# Fitting a minibinder to a Paenibacillus larvae glycosyltransferase

The binder covers a patch where aromatic and aliphatic side chains from the target's helices flank a short strand, with charged residues along the rim. The target is a family 2 glycosyltransferase from Paenibacillus larvae, and the binder is a helical protein of 65 residues.

Target sequence: MEHPLVSVVIPAYNRPHTLKIAIDSVLEQTYPNIEIIICDDSSNNEVQQMLEAAYLQSYPQIKYHKNEKNLFLENWHKCFGLASGEYINYLMDDDVFHKEKISKMLYFLTK

Starting binder: MKIFMSEKIFEDLLAIVKDENADPFDRKVAAEILMVYAFMRSVENGDPESAEMYQELYQIWKEIQ

Structure prediction before any mutation:
């Protein structure tokens, strides 16, 4: 497969502003075949509202799941379990990827 | 779902991480790949060796420019 699917899982908790920056860094990757899986453990709807307004209608590669209750550490397990890519990475909701991160990762993993 | 890492790929990545003369971006990405691997193993299996590997890699990763 020329560009196998890479899953980037992002557990989210009450940080819609930094989450937006994190998501944008994944959307800006030079690697083309990425799904983004957001597992929202937030205590309110601010993350959900931001995603619905800015991402979910325009970016079908972004898959959103809001927990009905706070899962804490189990949110990581849930997020990994939703990934369908051949390769998995994670990104904290207050962190960013360098634009060539995923391309470099695939270069190392497939040489 | 789960991505396996061959012993060869693991050793090659680790060699890059430990090479202080390698490109810092390459070192960071190699460290981050190994950190994802260690983190997922610690979440899936609960084994202390994976958690320990994650922490060691994190300390190296922090020092890379």
């Amino acid at each position: 497969m020329e560009h196998p699917l890479v899953s980037v899982v992002i557990p989210a908790y009450n940080r819609p502003h930094t989450l937006k920056i994190a998501i944008d860094s994944v959307l800006e990757q030079t690697y083309p075949n990425i799904e983004i899986i957001i597992c929202d453990d937030s205590s309110n709807n601010e993350v959900q509202q931001m995603l619905e307004a800015a991402y979910l209608q325009s970016y079908p590669q972004i898959k959103y799941h809001k927990n009905e209750k706070n899962l804490f550490l189990e949110n990581w397990h849930k997020c990994f379990g939703l990934a369908s890519g051949e390769y998995i990475n994670y990104l904290m909701d207050d962190d960013v990827f360098h634009k060539e991160k995923i391309s470099k990762m695939l270069y190392f993993l497939t040489k | 779902m789960k991505i396996f890492m061959s012993e060869k790929i693991f050793e090659d990545l680790l060699a890059i991480v430990k090479d202080e003369n390698a490109d810092p971006f390459d070192r960071k990405v190699a460290a981050e790949i190994l950190m994802v691997y260690a983190f997922m193993r610690s979440v899936e299996n609960g084994d202390p060796e994976s958690a320990e590997m994650y922490q060691e890699l994190y300390q190296i990763w922090k020092e890379i420019q």

All structures and outcomes here come from computed predictions, not measured affinities. Each variant is made from, and compared with, the best design so far, called the template. Mutations are always in the binder.

## 1. p.Phe39Tyr

Phe39, in the binder's second helix, rests against the target's Trp76, Phe80 and Tyr90. What does adding a hydroxyl do?

Result: Predicted binding is essentially unchanged, and the template stays. Tyr39 keeps Phe80 and hydrogen-bonds to the target's His77, but leaves Trp76 and Tyr90. The new bond may simply offset the lost packing.

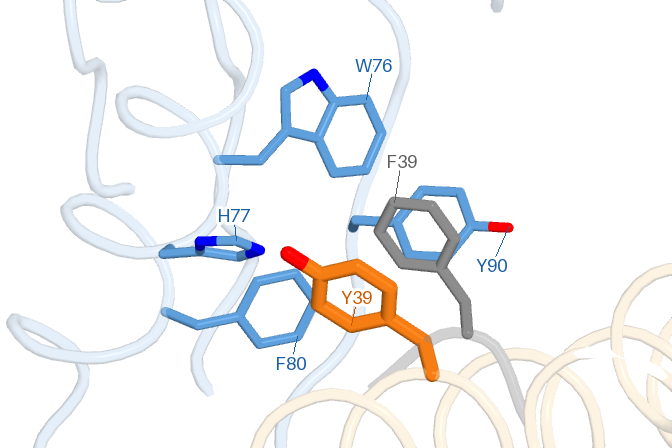
Position 39 in p.Phe39Tyr beside target Trp76, His77, Phe80 and Tyr90, with the old side chain gray, the new one orange and target residues blue. These views use one predicted model apiece and draw its polar contacts as dashes; only those that persist from model to model count as bonds in the text.

## 2. p.Phe25Tyr and p.Glu44Ile

At one end of the second helix, Phe25 lies against the target's His98, Glu100 and Lys104; at the other, Glu44 grazes target His77. How do tyrosine and isoleucine fare there?

Result: Predicted affinity falls sharply, and the pair is dropped. The binder can no longer be placed reliably, so there are no new contacts to read, and neither mutation can be singled out.

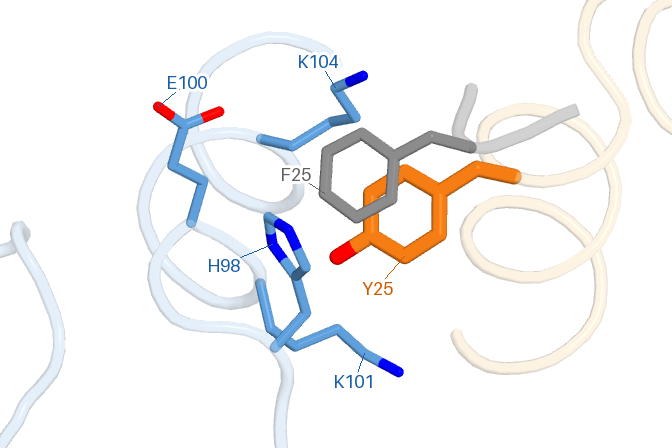
The p.Phe25Tyr site with target His98, Glu100, Lys101 and Lys104.

## 3. p.Ile16Trp

Ile16, in the first helix, leans on the target's Phe108. What happens with a much larger side chain?

Result: This is predicted to impair binding severely and is not kept. No dependable arrangement of the complex emerges. The indole may be too bulky for the space between the binder's helices and Phe108.

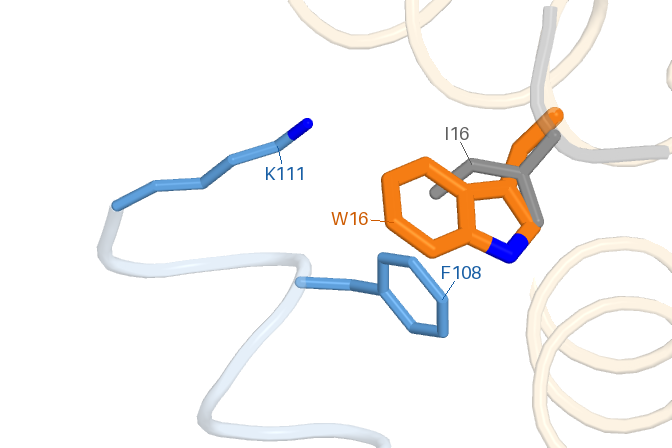
Close-up of p.Ile16Trp with target Phe108 and Lys111.

## 4. p.Ala30Ser

Ala30, in the second helix, only brushes the target's Phe108. Does a hydroxyl matter here?

Result: Predicted binding is greatly reduced, so alanine stays. Ser30 brushes Phe108 just as lightly, and binder Val43 gains a backbone hydrogen bond to target His77. These contacts do not explain the loss, though serine's polarity or weaker preference for helices could contribute.

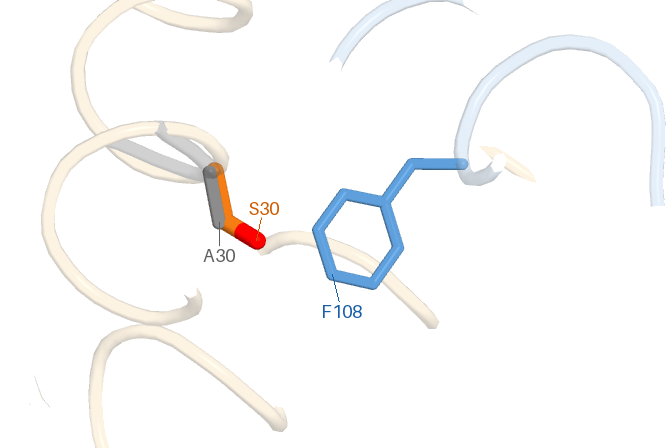
Close-up of p.Ala30Ser with target Phe108.

## 5. p.Asp26Glu

Asp26, early in the second helix, forms a salt bridge with the target's Lys104 and touches Phe108. What if the same charge sits on a longer side chain?

Result: Predicted affinity falls, and aspartate is retained. Glu26 keeps the salt bridge and the same neighbors, so the cause is unclear. The shorter acid may hold that geometry at less cost in flexibility.

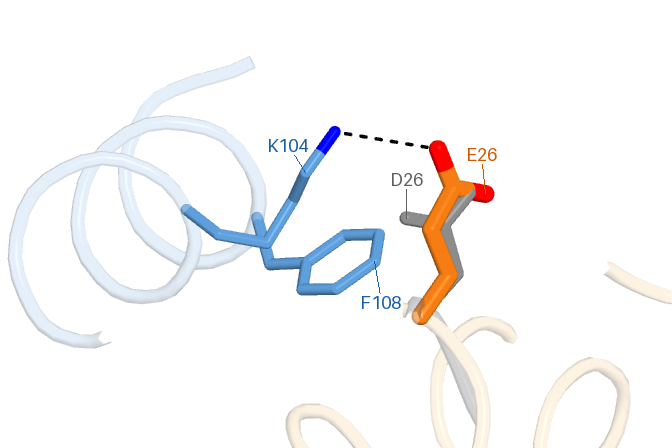
Close-up of p.Asp26Glu with target Lys104 and Phe108.

## 6. p.Phe25Tyr and p.Asp26Glu

Phe25 and Asp26 both meet the target's Lys104, the ring also reaching His98 and Glu100, and the acid Phe108. What comes of changing them together?

Result: Predicted binding is heavily reduced, leaving the template as it is. The model gives no trustworthy placement. Glu26 alone costs less, and both variants with Tyr25 fare this badly, which casts suspicion on the tyrosine, although it is never tested alone.

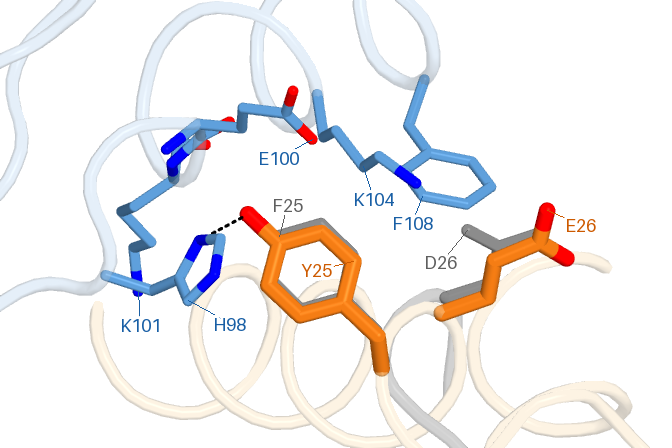
Close-up of p.Phe25Tyr and p.Asp26Glu with target His98, Glu100, Lys101, Lys104 and Phe108.

## 7. p.Met40Tyr and p.Glu44Met

Late in the second helix, Met40 contacts the target's Phe80 and Ile88, while Glu44 just reaches His77. How does the patch take an added ring and the removal of a charge?

Result: The pair is predicted to improve binding and enters the template. Tyr40 keeps Phe80 and Ile88, Met44 settles against His77 and Phe80, and binder Val43 now reaches target Trp76. Fuller nonpolar cover of these rings is a plausible reason, but the credit cannot be divided between the mutations.

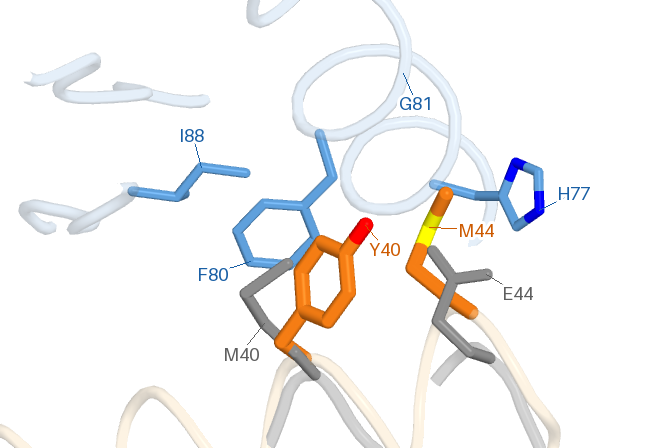
Close-up of p.Met40Tyr and p.Glu44Met with target His77, Phe80, Gly81 and Ile88.

## 8. p.Phe4His

Phe4, in the binder's opening loop, has no consistent contact with the target. Does a more polar ring make a difference?

Result: Predicted affinity holds about level, and the mutation is not adopted. His4 also stays clear of the target, which probably explains the indifference.

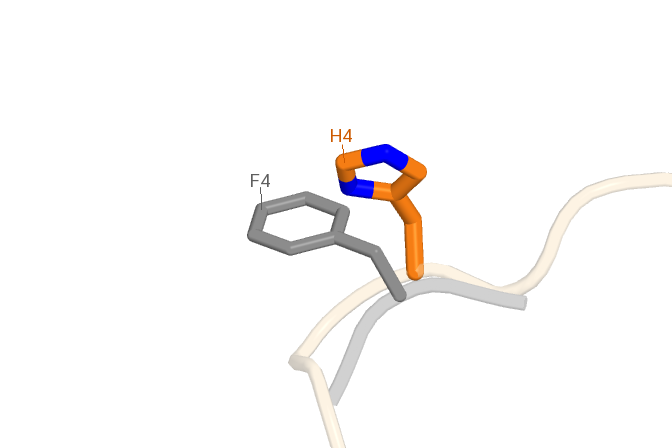
Close-up of p.Phe4His, with no target residue near enough to draw.

## 9. p.Val36His and p.Met44Ser

Val36, midway along the second helix, sits against the target's strand at Asn89 and Tyr90, and Met44 covers target His77 and Phe80. What follows when both become polar?

Result: A steep fall in predicted affinity rules the pair out, and the binder's position becomes uncertain. Histidine could crowd the strand and serine could leave the rings uncovered, but their effects cannot be separated.

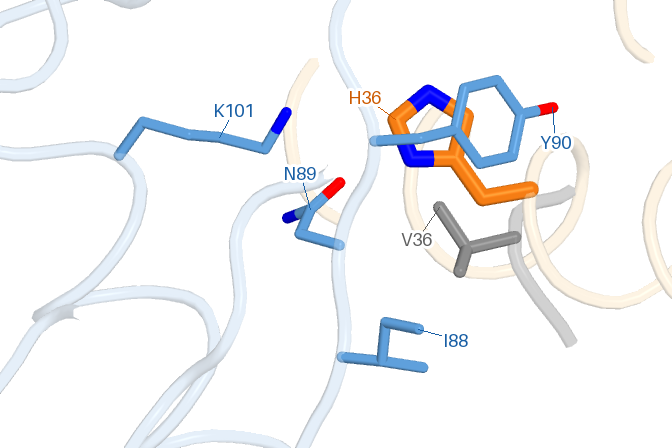
The p.Val36His site with target Ile88, Asn89, Tyr90 and Lys101.

## 10. p.Phe25His

Phe25 spans the target's His98, Glu100 and Lys104. How does an imidazole compare with its phenyl ring?

Result: The change is predicted to impair binding greatly and is discarded. His25 touches and hydrogen-bonds to Lys104 but lets go of His98 and Glu100. Binder Asp26 loses its salt bridge to Lys104, and binder Val29 and Glu32 lose packing against target Lys101. With the Tyr25 variants, this suggests that a fully nonpolar ring best seats this end of the helix.

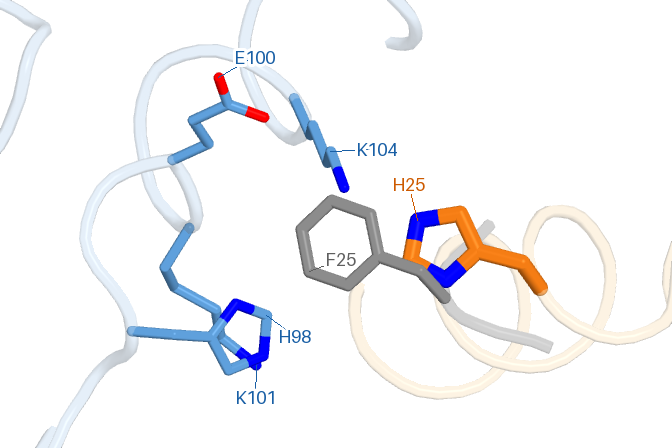
Close-up of p.Phe25His with target His98, Glu100, Lys101 and Lys104.

## 11. p.Ile33Thr

Ile33, in the middle of the second helix, meets the target's Met105, Phe108 and Leu109. What does a smaller, partly polar residue do among them?

Result: Predicted affinity rises, and Thr33 joins the template. It keeps Met105 and Leu109 and gives up Phe108. Binder Ala30 now rests against Phe108, and binder Val36 gains target Ile88, so trimming the side chain may let the helix settle closer.

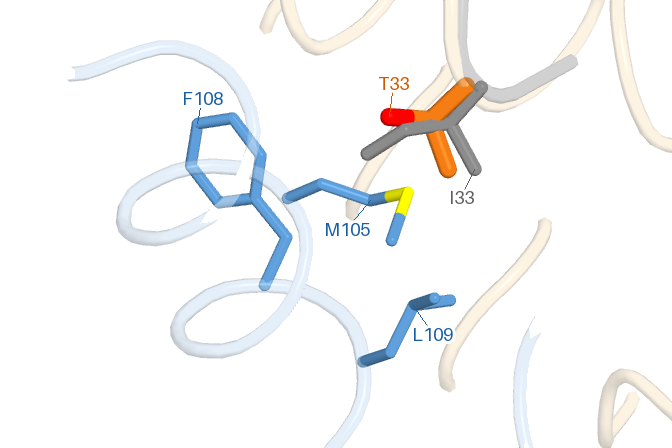
Close-up of p.Ile33Thr with target Met105, Phe108 and Leu109.

## 12. p.Asp12Glu

Asp12, in the first helix, makes no lasting contact with the target. What does extra reach do for this acid?

Result: Predicted binding is much the same, and Asp12 remains. Glu12 skims the target's Lys111, apparently too lightly to matter.

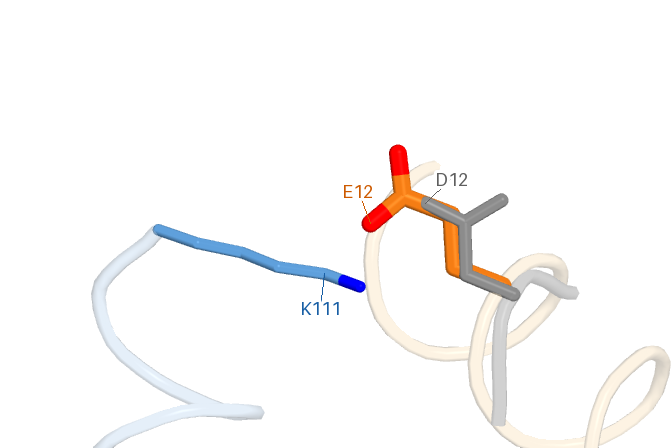
Close-up of p.Asp12Glu with target Lys111.

## 13. p.Val43Ile

Val43, late in the second helix, touches the target's Trp76, His77 and Phe80. What is the effect of an extra methylene?

Result: No clear shift appears in predicted affinity, so valine stays. Ile43 meets the same rings, suggesting that there is room for the added bulk but little more to cover.

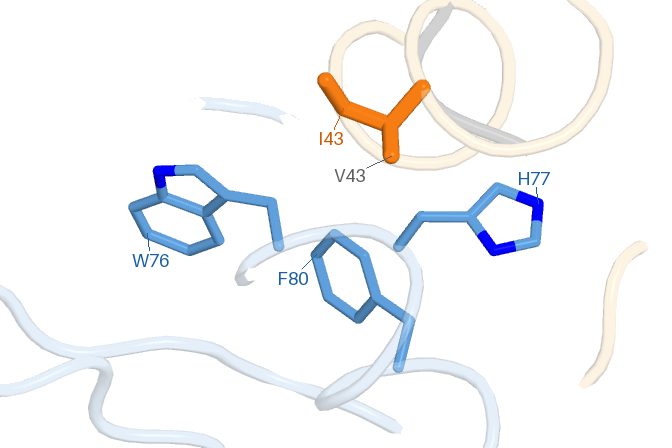
Close-up of p.Val43Ile with target Trp76, His77 and Phe80.

## 14. p.Lys2Arg

Lys2, in the opening loop, makes glancing contact with the target's Glu86. How does arginine compare?

Result: Predicted binding is effectively unchanged, and the template keeps lysine. Arg2 lies more fully against Glu86, but with the same charge and no salt bridge in the model, it seems to add little.

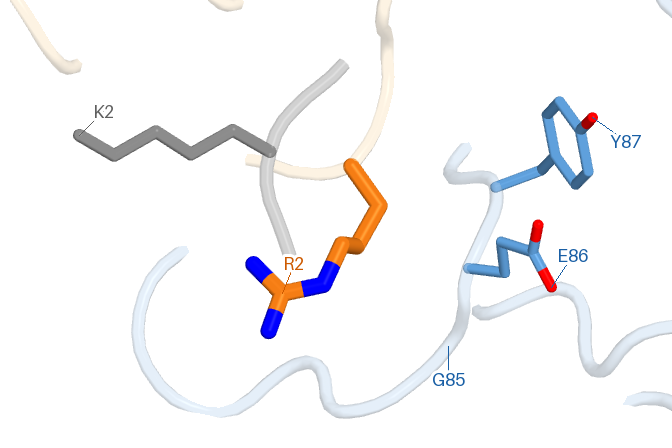
Close-up of p.Lys2Arg with target Gly85, Glu86 and Tyr87.

## 15. p.Ile3Phe

In the current template, Ile3 of the opening loop contacts the target's Ile88. What happens when it becomes aromatic?

Result: Predicted binding is improved, and Phe3 is carried forward. The ring keeps Ile88 and extends over the target's Ala83, Gly85, Glu86 and Tyr87. Its broad face probably covers this turn from loop into strand better than a branched chain can.

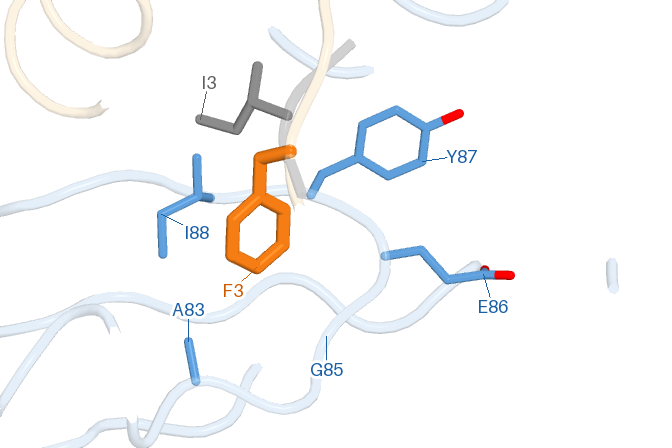
Close-up of p.Ile3Phe with target Ala83, Gly85, Glu86, Tyr87 and Ile88.

## 16. p.Asp12Glu and p.Phe39Leu

Asp12 now grazes the target's Lys111, while Phe39 lies among target Trp76, Phe80 and Tyr90. How does a longer acid combine with an aliphatic residue at 39?

Result: The combination is predicted to impair binding and is set aside. Both new residues keep their predecessors' partners. Glu12 alone is neutral on an earlier template, so Leu39 is the likelier cause. Since tyrosine is tolerated there, an aromatic ring may be what matters.

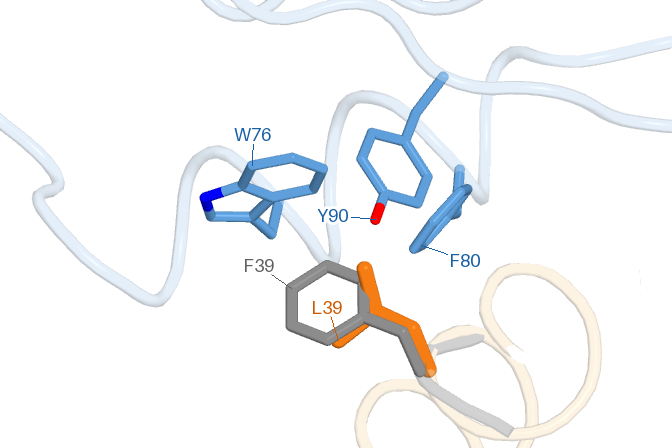
The p.Phe39Leu site with target Trp76, Phe80 and Tyr90.

## The best design

Variant 15 is the best overall. It carries p.Ile3Phe, p.Ile33Thr, p.Met40Tyr and p.Glu44Met, and its predicted binding is greatly improved over the start, with a confidently modelled interface.

Final binder: MKFFMSEKIFEDLLAIVKDENADPFDRKVAAETLMVYAFYRSVMNGDPESAEMYQELYQIWKEIQ

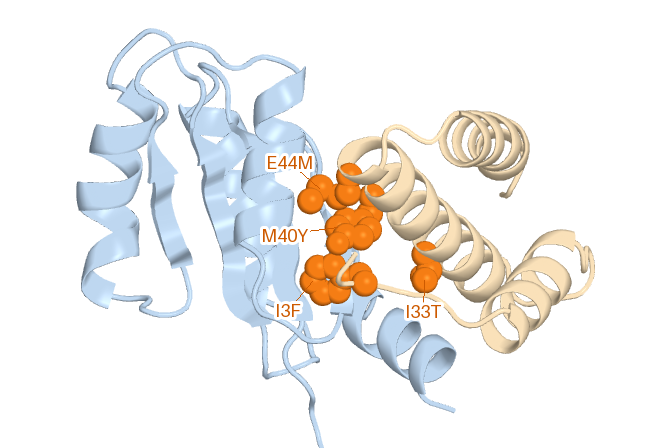
The whole final complex, with the target pale blue, the binder pale orange and side chains that differ from the start as orange spheres.

## What this target wants

The predictions favor a binder whose second helix carries most of the interface. At one end, they prefer Phe25 against the target's His98, Glu100 and Lys104, and the short Asp26 paired with Lys104. Binder Val29 and Glu32 adjoin target Lys101, the latter through a salt bridge, though neither is varied.

In the middle, they favor modest side chains, Ala30 and Thr33, facing the target's Met105, Phe108 and Leu109. Binder Ile9, Leu13 and Ile16 add nonpolar cover from the first helix, while Val36 and Tyr37 reach the target's strand.

Around the target's Trp76, His77 and Phe80, the modelled preference is for an aromatic residue at binder position 39, valine or isoleucine at 43, and Tyr40 together with Met44. Phenylalanine at binder position 3 suits the target's stretch from Ala83 to Ile88, whereas the swaps tried at 2, 4 and 12 make little difference.

The predictions argue against histidine at binder position 25, tryptophan at 16, serine at 30 and glutamate at 26. With less certainty, because they appear only in pairs, they also discourage Tyr25, Leu39 and the combination of His36 with Ser44.